# Side-chain substitutions in a minibinder against a Bacteroidales protein

The target is the receptor ligand binding region domain-containing protein from Bacteroidales.

Target sequence: MVTLNIARINASSPYVLTPSRRPLFYDFITDYGIDYNIGFTSSDLLPDVEAYEFMITNPSHRKSPRDPKLRQTILTLIYEFFRWKEAVMFYICETGDNRQEHRSRLFESWFRSSGYRTSFALFTAEIPDENGIQNYVAVILRPDHPRFAFIAQLFSDTIELFRDKPEQ

Starting binder: SEAKELAEDVLEAVLKYFEKNPDWKKRVEKEFSEEKLLETFEEIADSDTGRQFVDFIIEQIEGGLVTEEAFQNFLELIRLFAKRQ

Here is the predicted structure of the unmutated complex.
């Protein structure tokens, strides 16, 4: 089970995280007065694998300008999550409109530019939901995860099951 | 094909890595010929997800940071895909 040390996070995070009502969720407010709720919820997507979906929302729905402190706050929380060798993280968002497609590329860019890209395996796919709307799906785990190969193959098989039409 | 080209690229990276890591070379050669490795990498690279696995393996090798645990994981991944076909 994942355990997050908020004191360690707040020692280096640009924005101070406070615990939210939900376990593993935290609140912060940016220098622009924009509130965020950020955290992890259990996922059943991969059977017999302890995995979590990473979630971030801004309850007021205000658009954020470019905010390097926001990026670093998000990354600090994610790095704390991955101190646990058996951590498995999903990030899922719709790609059917430009904003979600933009956010998926931004997420990958943040992760890729972190200086830790060889420390984590990041695998992605696009799959349609039940309404035909494409969703960007990413799985992140450490290459030294004891079940890495099993999880990698399971992710690949799961993605194929969600696709309506085999390509090839 | 793209899968074949990527498979040849990863095989080249793996063989170059073995020149500096003879213990790992021996361990892989016990299970896979060079031809079987190429066939397996080509099969892996036939899908978008598989190409990402292969790219990741290349990146890890070229970064010089393959731990024993990561090596075991990569070998197991190759085994799993080799068994599928």
């Amino acid at each position: 089970m994942v355990t997050l040390n908020i004191a360690r996070i707040n020692a280096s995070s640009p924005y101070v995280l406070t615990p939210s009502r939900r376990p593993l969720f935290y609140d912060f407010i940016t220098d622009y007065g924009i509130d965020y709720n950020i955290g992890f919820t259990s996922s059943d997507l991969l059977p017999d694998v302890e995995a979590y979906e990473f979630m971030i929302t801004n309850p007021s729905h205000r658009k954020s300008p470019r905010d390097p402190k926001l990026r670093q706050t998000i990354l600090t929380l994610i790095y704390e999550f991955f101190r646990w060798k058996e951590a498995v993280m999903f990030y899922i968002c719709e790609t059917g409109d430009n904003r979600q497609e933009h956010r998926s590329r931004l997420f990958e860019s943040w992760f890729r530019s972190s200086g830790y890209r060889t420390s984590f395996a990041l695998f992605t796919a696009e799959i349609p939901d039940e309404n035909g709307i494409q969703n960007y799906v990413a799985v992140i785990l450490r290459p030294d995860h004891p079940r890495f190969a099993f999880i990698a193959q399971l992710f690949s098989d799961t993605i194929e099951l969600f696709r309506d039409k085999p390509e090839q | 094909s793209e899968a074949k080209e990527l498979a040849e690229d990863v095989l080249e990276a793996v063989l170059k890595y073995f020149e500096k890591n003879p213990d790992w070379k021996k361990r892989v050669e016990k299970e896979f010929s060079e031809e079987k490795l190429l066939e397996t990498f080509e099969e892996i690279a036939d899908s978008d997800t598989g190409r990402q696995f292969v790219d990741f393996i290349i990146e890890q090798i070229e970064g010089g940071l393959v731990t024993e645990e990561a090596f075991q994981n990569f070998l197991e991944l190759i085994r799993l895909f080799a068994k599928r076909q």

Every structure and binding outcome here is computed, and none is measured.

## Q52K

The first mutant puts Q52K into the starting binder, which is the template (the best design so far). In helix 4, binder Q52 rests against target F123 and T124 and hydrogen-bonds to both the backbone and side chain of T124.

The Q52K variant shows much poorer predicted binding. No reliable complex emerges. Lysine cannot accept a hydrogen bond as an amide can, and its charge may be unwelcome against this target strand.

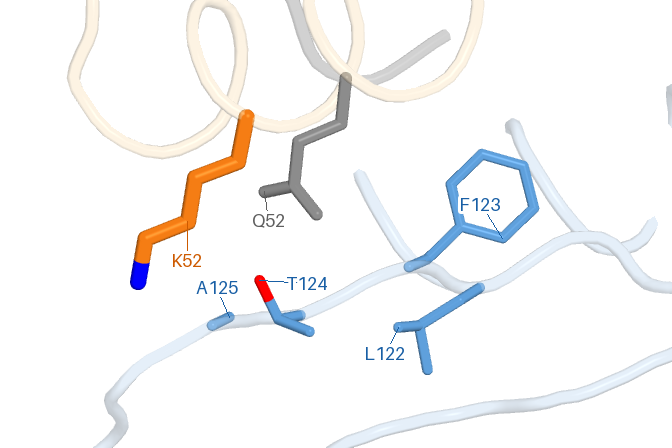
Q52K beside target F123 and T124, with the old side chain in gray, the new one in orange and target residues in blue. The close-ups each come from a single predicted structure, whose polar contacts are dashed; some don't hold up in repeat predictions, and the text doesn't count them.

## F56Y+L77W

Binder F56, in helix 4, nestles among target F120, A121, F123, P143 and F148. Binder L77, in helix 5, touches target A149.

For F56Y+L77W, predicted affinity is greatly diminished versus the template. The binder cannot be placed with confidence. A buried hydroxyl or an oversized indole could be responsible, but the pair does not separate them.

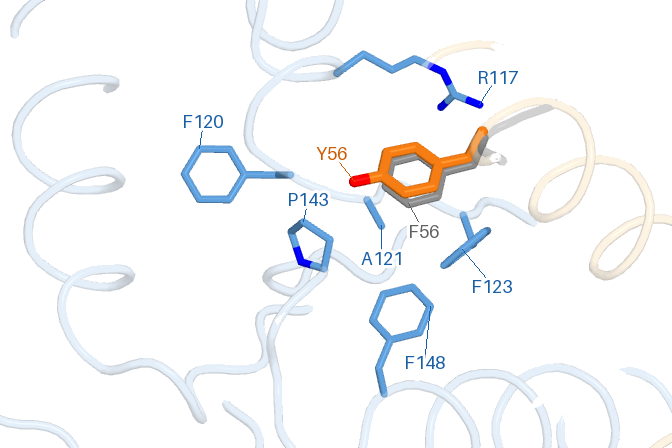
F56Y among target F120, A121, F123, P143 and F148.

## E59N+L77K

Binder E59, in helix 4, forms a salt bridge with target R117, while L77 covers target A149.

Per the model, E59N+L77K probably impairs recognition of the target severely. There is no trustworthy pose to inspect. Removing an ion pair and putting charge against a methyl group are both plausible costs.

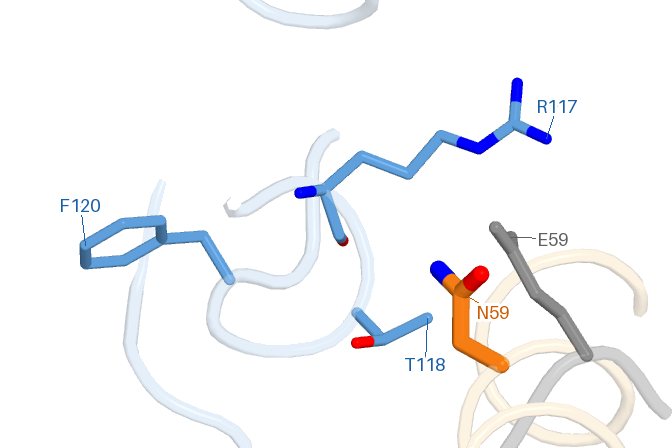
E59N overlaid on the template's pose, near target R117, T118 and F120.

## A70I

Binder A70, in helix 5, contacts only P143 in a target loop.

Against the template, A70I is predicted to bind much more strongly. I70 keeps that contact and also reaches target D144. The larger branched side chain probably fills space along the loop that alanine leaves empty. This mutant becomes the template.

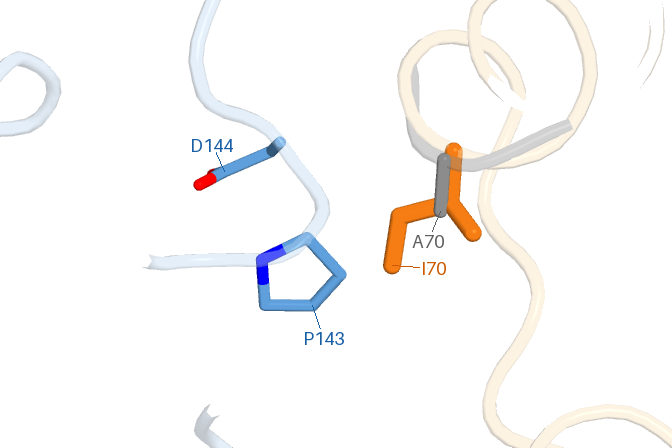
A70I beside target P143 and D144.

## L80E

Binder L80, further along helix 5, lies against target A149 and Q153.

With L80E, the modelled binder performs about like the template. E80 only grazes target Q153, so the leucine's packing seems dispensable, perhaps because a glutamate here can face solvent. The template keeps L80.

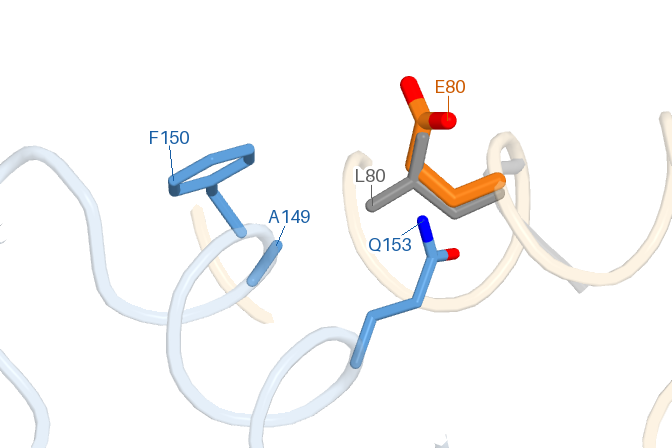
L80E near target A149, F150 and Q153.

## F53K+E69D

Binder F53, in helix 4, contacts target F123, A152 and S156. Binder E69, in helix 5, makes a salt bridge with target K85 while sitting against the like-charged target D144.

The F53K+E69D variant shows far poorer computed binding, with no dependable docking arrangement. Lysine in a largely nonpolar patch is a chemical suspect, although this mutant alone cannot apportion the loss.

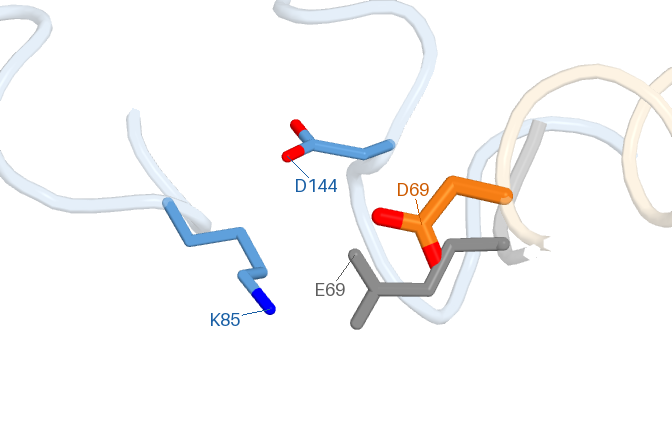
E69D overlaid on the template's pose, with target K85 and D144.

## E69D

Here E69D stands alone, taking one methylene out of the binder acid that sits between target K85 and D144.

For E69D, predicted affinity is essentially retained from the template. D69 keeps the salt bridge and no longer contacts target D144, and binder F81 picks up packing against target Q153. Either acid appears adequate, which points to F53K as the main problem in the previous pair. The template keeps E69.

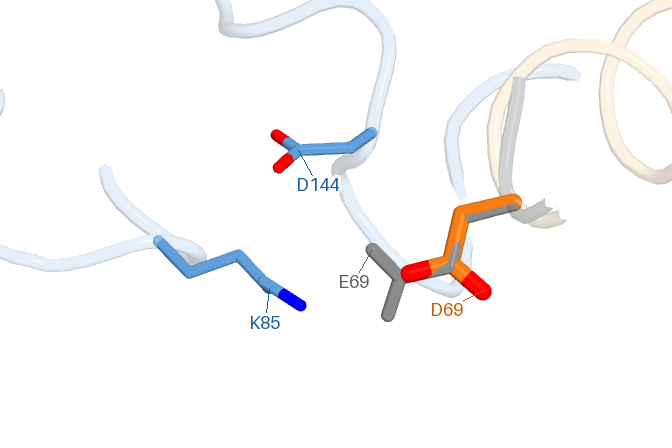
E69D with target K85 and D144.

## Q52L

In the current template, binder Q52 lies along target F123 and T124 and hydrogen-bonds to the T124 backbone.

Per the model, Q52L probably weakens target recognition a great deal. L52 touches only target F123. Binder T49 also loses a hydrogen bond to target S156, and binder F56 loses contact with target F148. Since both lysine and leucine fare badly, the neutral amide's hydrogen bonding likely helps hold helix 4 in register.

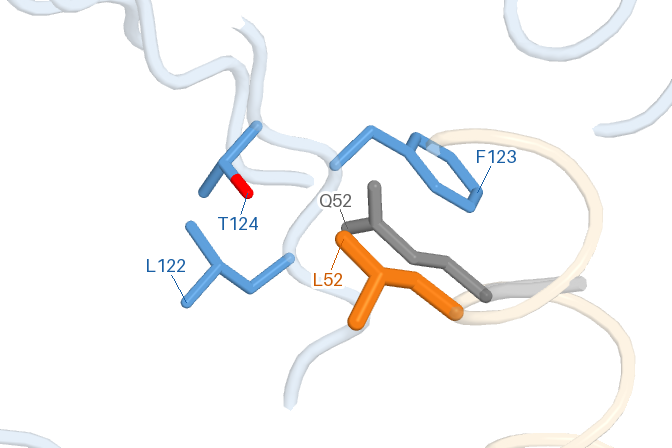
Q52L beside target L122, F123 and T124.

## E76N

Binder E76, in helix 5, leans on target A149 and has no salt bridge to the target.

E76N versus the template comes out weaker in the prediction. N76 scarcely reaches A149. The shorter side chain may give up useful packing, and asparagine is also less favorable in a helix. E76 stays.

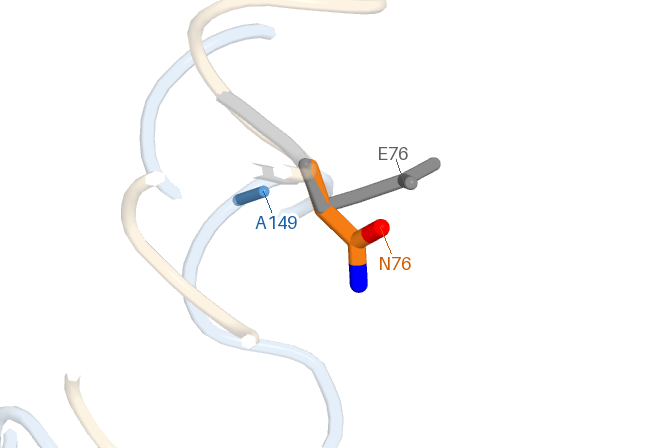
E76N next to target A149.

## F53V

This substitution replaces the binder ring that spans target F123, A152 and S156 with a small branched hydrophobe.

With F53V, the binder is expected to perform much like the template. V53 retains only the F123 contact, while binder F81 gains packing against target Q153. Read alongside F53K+E69D, this suggests that nonpolar character matters more here than aromaticity. The template is unchanged.

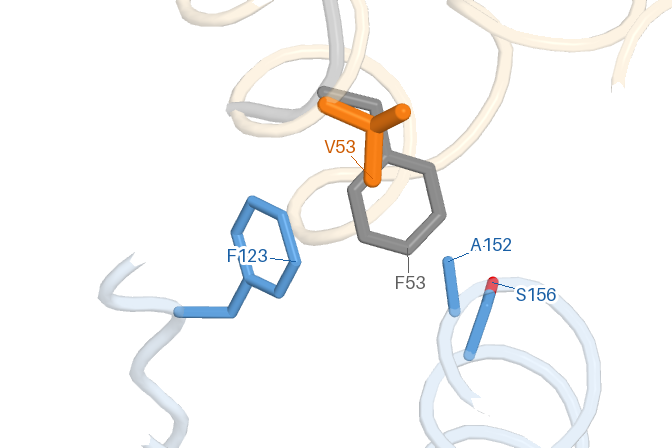
F53V with target F123, A152 and S156.

## F56D

F56D puts a short acid where the binder's phenyl ring meets target F120, A121, F123, P143 and F148.

The F56D variant shows drastically poorer predicted binding and yields no convincing complex. A carboxylate would be costly to strip of water in this hydrophobic pocket, and it would probably leave much of the space unfilled.

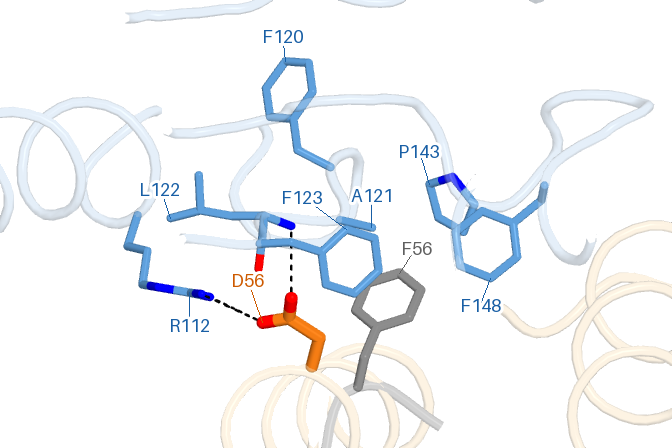
F56D among target F120, A121, F123, P143 and F148.

## N73D+F81L

Both positions are in helix 5. Binder N73 hydrogen-bonds to the backbone of target P143 and H145 and rests on target F148, whereas binder F81 only brushes target Q153.

For N73D+F81L, computed affinity falls far below the template's. The binding geometry is too uncertain to read. Aspartate lacks the amide's ability to donate hydrogen bonds to backbone carbonyls, which could explain the loss, but a contribution from F81L cannot be excluded.

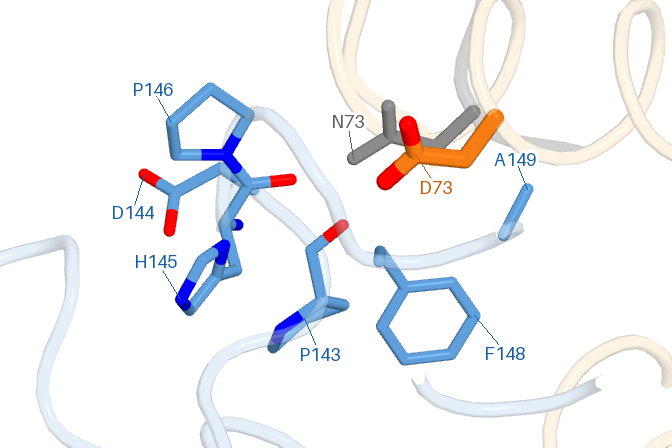
N73D overlaid on the template's pose, near target P143, H145 and F148.

## L77M+L80T

Both binder leucines touch target A149, and L80 also meets target Q153.

Per the model, L77M+L80T probably impairs recognition of the target. M77 spreads across target F148, A149 and A152, while T80 keeps only Q153. In helix 4, binder T49 loses its packing with target F155 and its hydrogen bond to S156, and binder F53 also parts from S156. The extra local contact may come at the expense of the neighboring helix, though neither substitution is isolated.

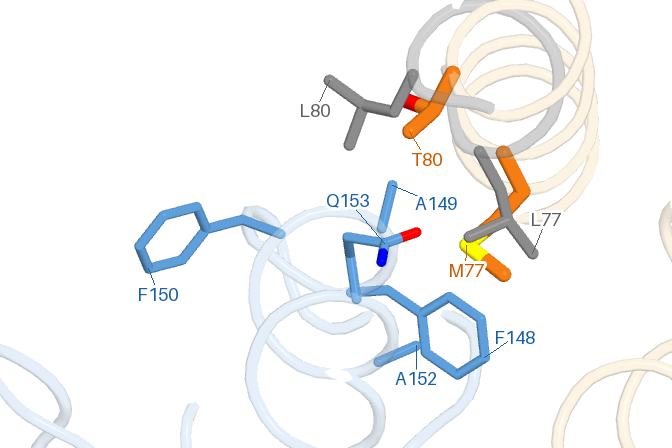
L77M+L80T with target F148, A149, A152 and Q153.

## L77F

This time the binder leucine over target A149 is changed on its own, to phenylalanine.

Compared with the template, L77F is predicted to be weaker. F77 reaches target A149 and A152, and binder F53 trades target S156 for F148. The ring may crowd its neighbors out of position. A preference for leucine's shape would also fit the paired mutants carrying W77, K77 or M77. L77 stays.

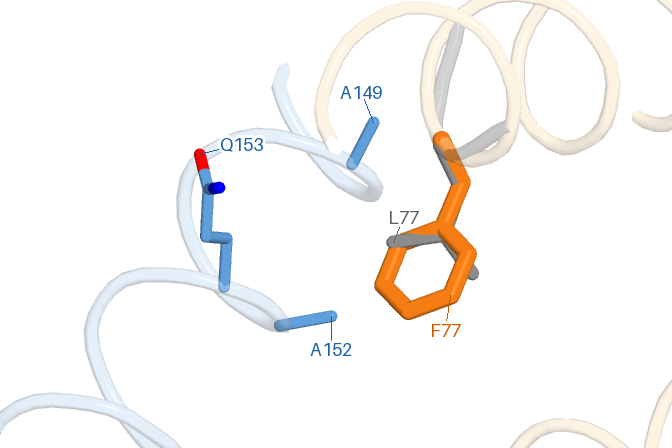
L77F beside target A149, A152 and Q153.

## F53I+F81W

Binder F53 sits against target F123, A152 and S156, while binder F81 makes only glancing contact with target Q153.

With F53I+F81W, the modelled binder outperforms the template. I53 holds target F123 and A152, W81 lies on target Q153 and S156, and binder L80 gains a backbone hydrogen bond to Q153. The indole plausibly covers more of the target helix while isoleucine keeps position 53 hydrophobic, but neither can be credited separately. Both join A70I in the template.

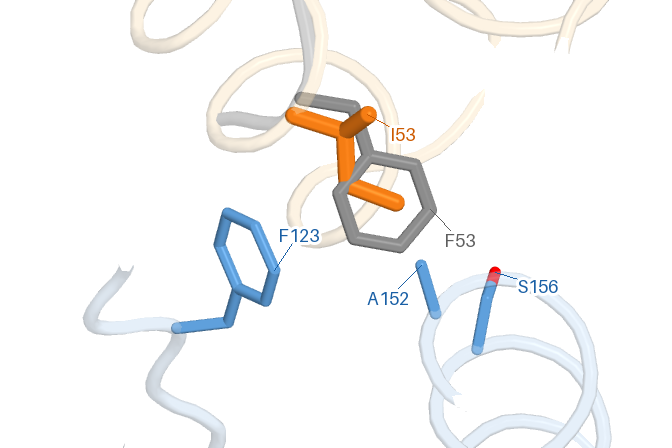
F53I with target F123, A152 and S156.

## N73Q

N73Q lengthens the binder amide that bonds to the backbone of target P143 and H145 and touches target F148.

For N73Q, predicted affinity is sharply diminished versus the template. Q73 bonds instead to the backbone of target P146, F148 and A149, and packs against P146 and F148. Binder L77 gains target A152, but binder Q52 loses target F123, binder E69 loses its packing with target D144, and the L80 backbone bond disappears. The longer reach probably unsettles the wider interface despite the new hydrogen bonds.

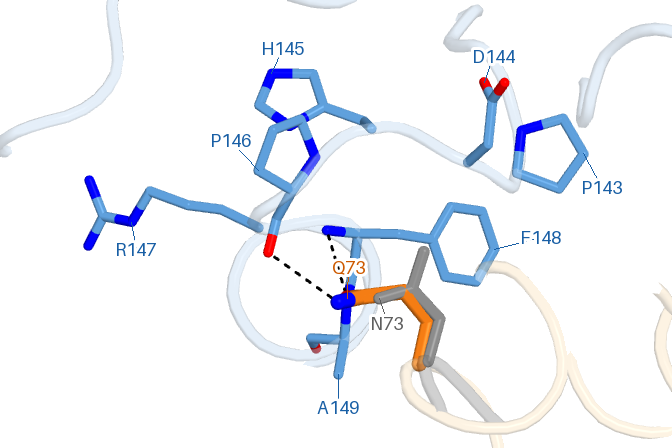
N73Q near target P143, H145, P146, F148 and A149.

## S47K+L80K

Binder S47, in a loop, lightly touches target S156 and E160. Binder L80 contacts target A149 and Q153, with a backbone hydrogen bond to the latter.

For S47K+L80K, expected affinity drops far below the template's. Neither lysine keeps a stable target contact, and the binder shifts. Binder F56, L65 and E69 lose their packing with target F123, T118 and D144, respectively. The contacts do not reveal why it moves or which lysine is responsible. Neither is kept.

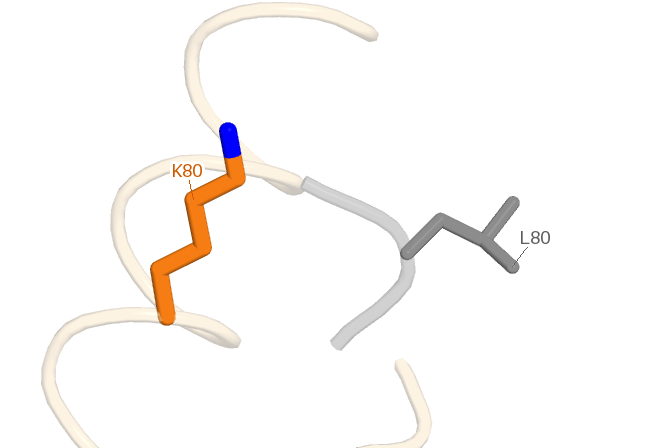
L80K with the previous binder overlaid on the new pose, and no target residue near enough to draw.

## A70I+F53I+F81W

The best design overall carries these three substitutions and is predicted to bind far better than the starting binder, with a confidently modelled interface.

Final binder: SEAKELAEDVLEAVLKYFEKNPDWKKRVEKEFSEEKLLETFEEIADSDTGRQIVDFIIEQIEGGLVTEEIFQNFLELIRLWAKRQ

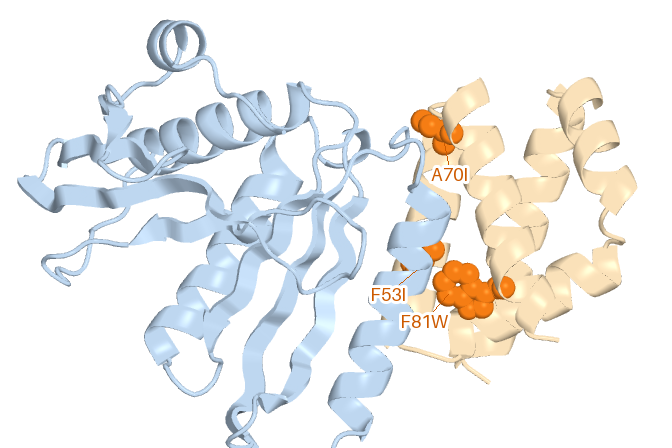
The whole final complex, with the target in pale blue, the binder in pale orange and the side chains of I53, I70 and W81 as orange spheres.

## What this target wants from a binder

The predictions favor a hydrophobic center flanked by precisely sized amides. Binder F56 occupies the pocket lined by target F120, A121, F123, P143 and F148. Binder Q52 bonds to the target strand at T124, and binder N73 to the target loop backbone at P143 and H145.

Around that center, they favor isoleucine at binder position 70, against target P143 and D144, which gives the only large gain. Leucine at 77 and glutamate at 76 suit the surface at target A149. Binder position 53 accepts phenylalanine or valine, and does best as isoleucine paired with W81, which covers target Q153 and S156.

Binder E59, E69 and R84 form salt bridges with target R117, K85 and D157, respectively, although no mutant isolates the worth of any one bridge. Position 69 takes either acid, and position 80 tolerates glutamate, at least alongside F53 and F81.

The predictions argue against lysine or leucine at binder position 52, aspartate at 56, a longer amide at 73, asparagine at 76, an aromatic ring at 77 and, by inference, lysine at 53. They also disfavor lysines at 47 and 80 together. Added contact appears to help only when the rest of the interface stays seated.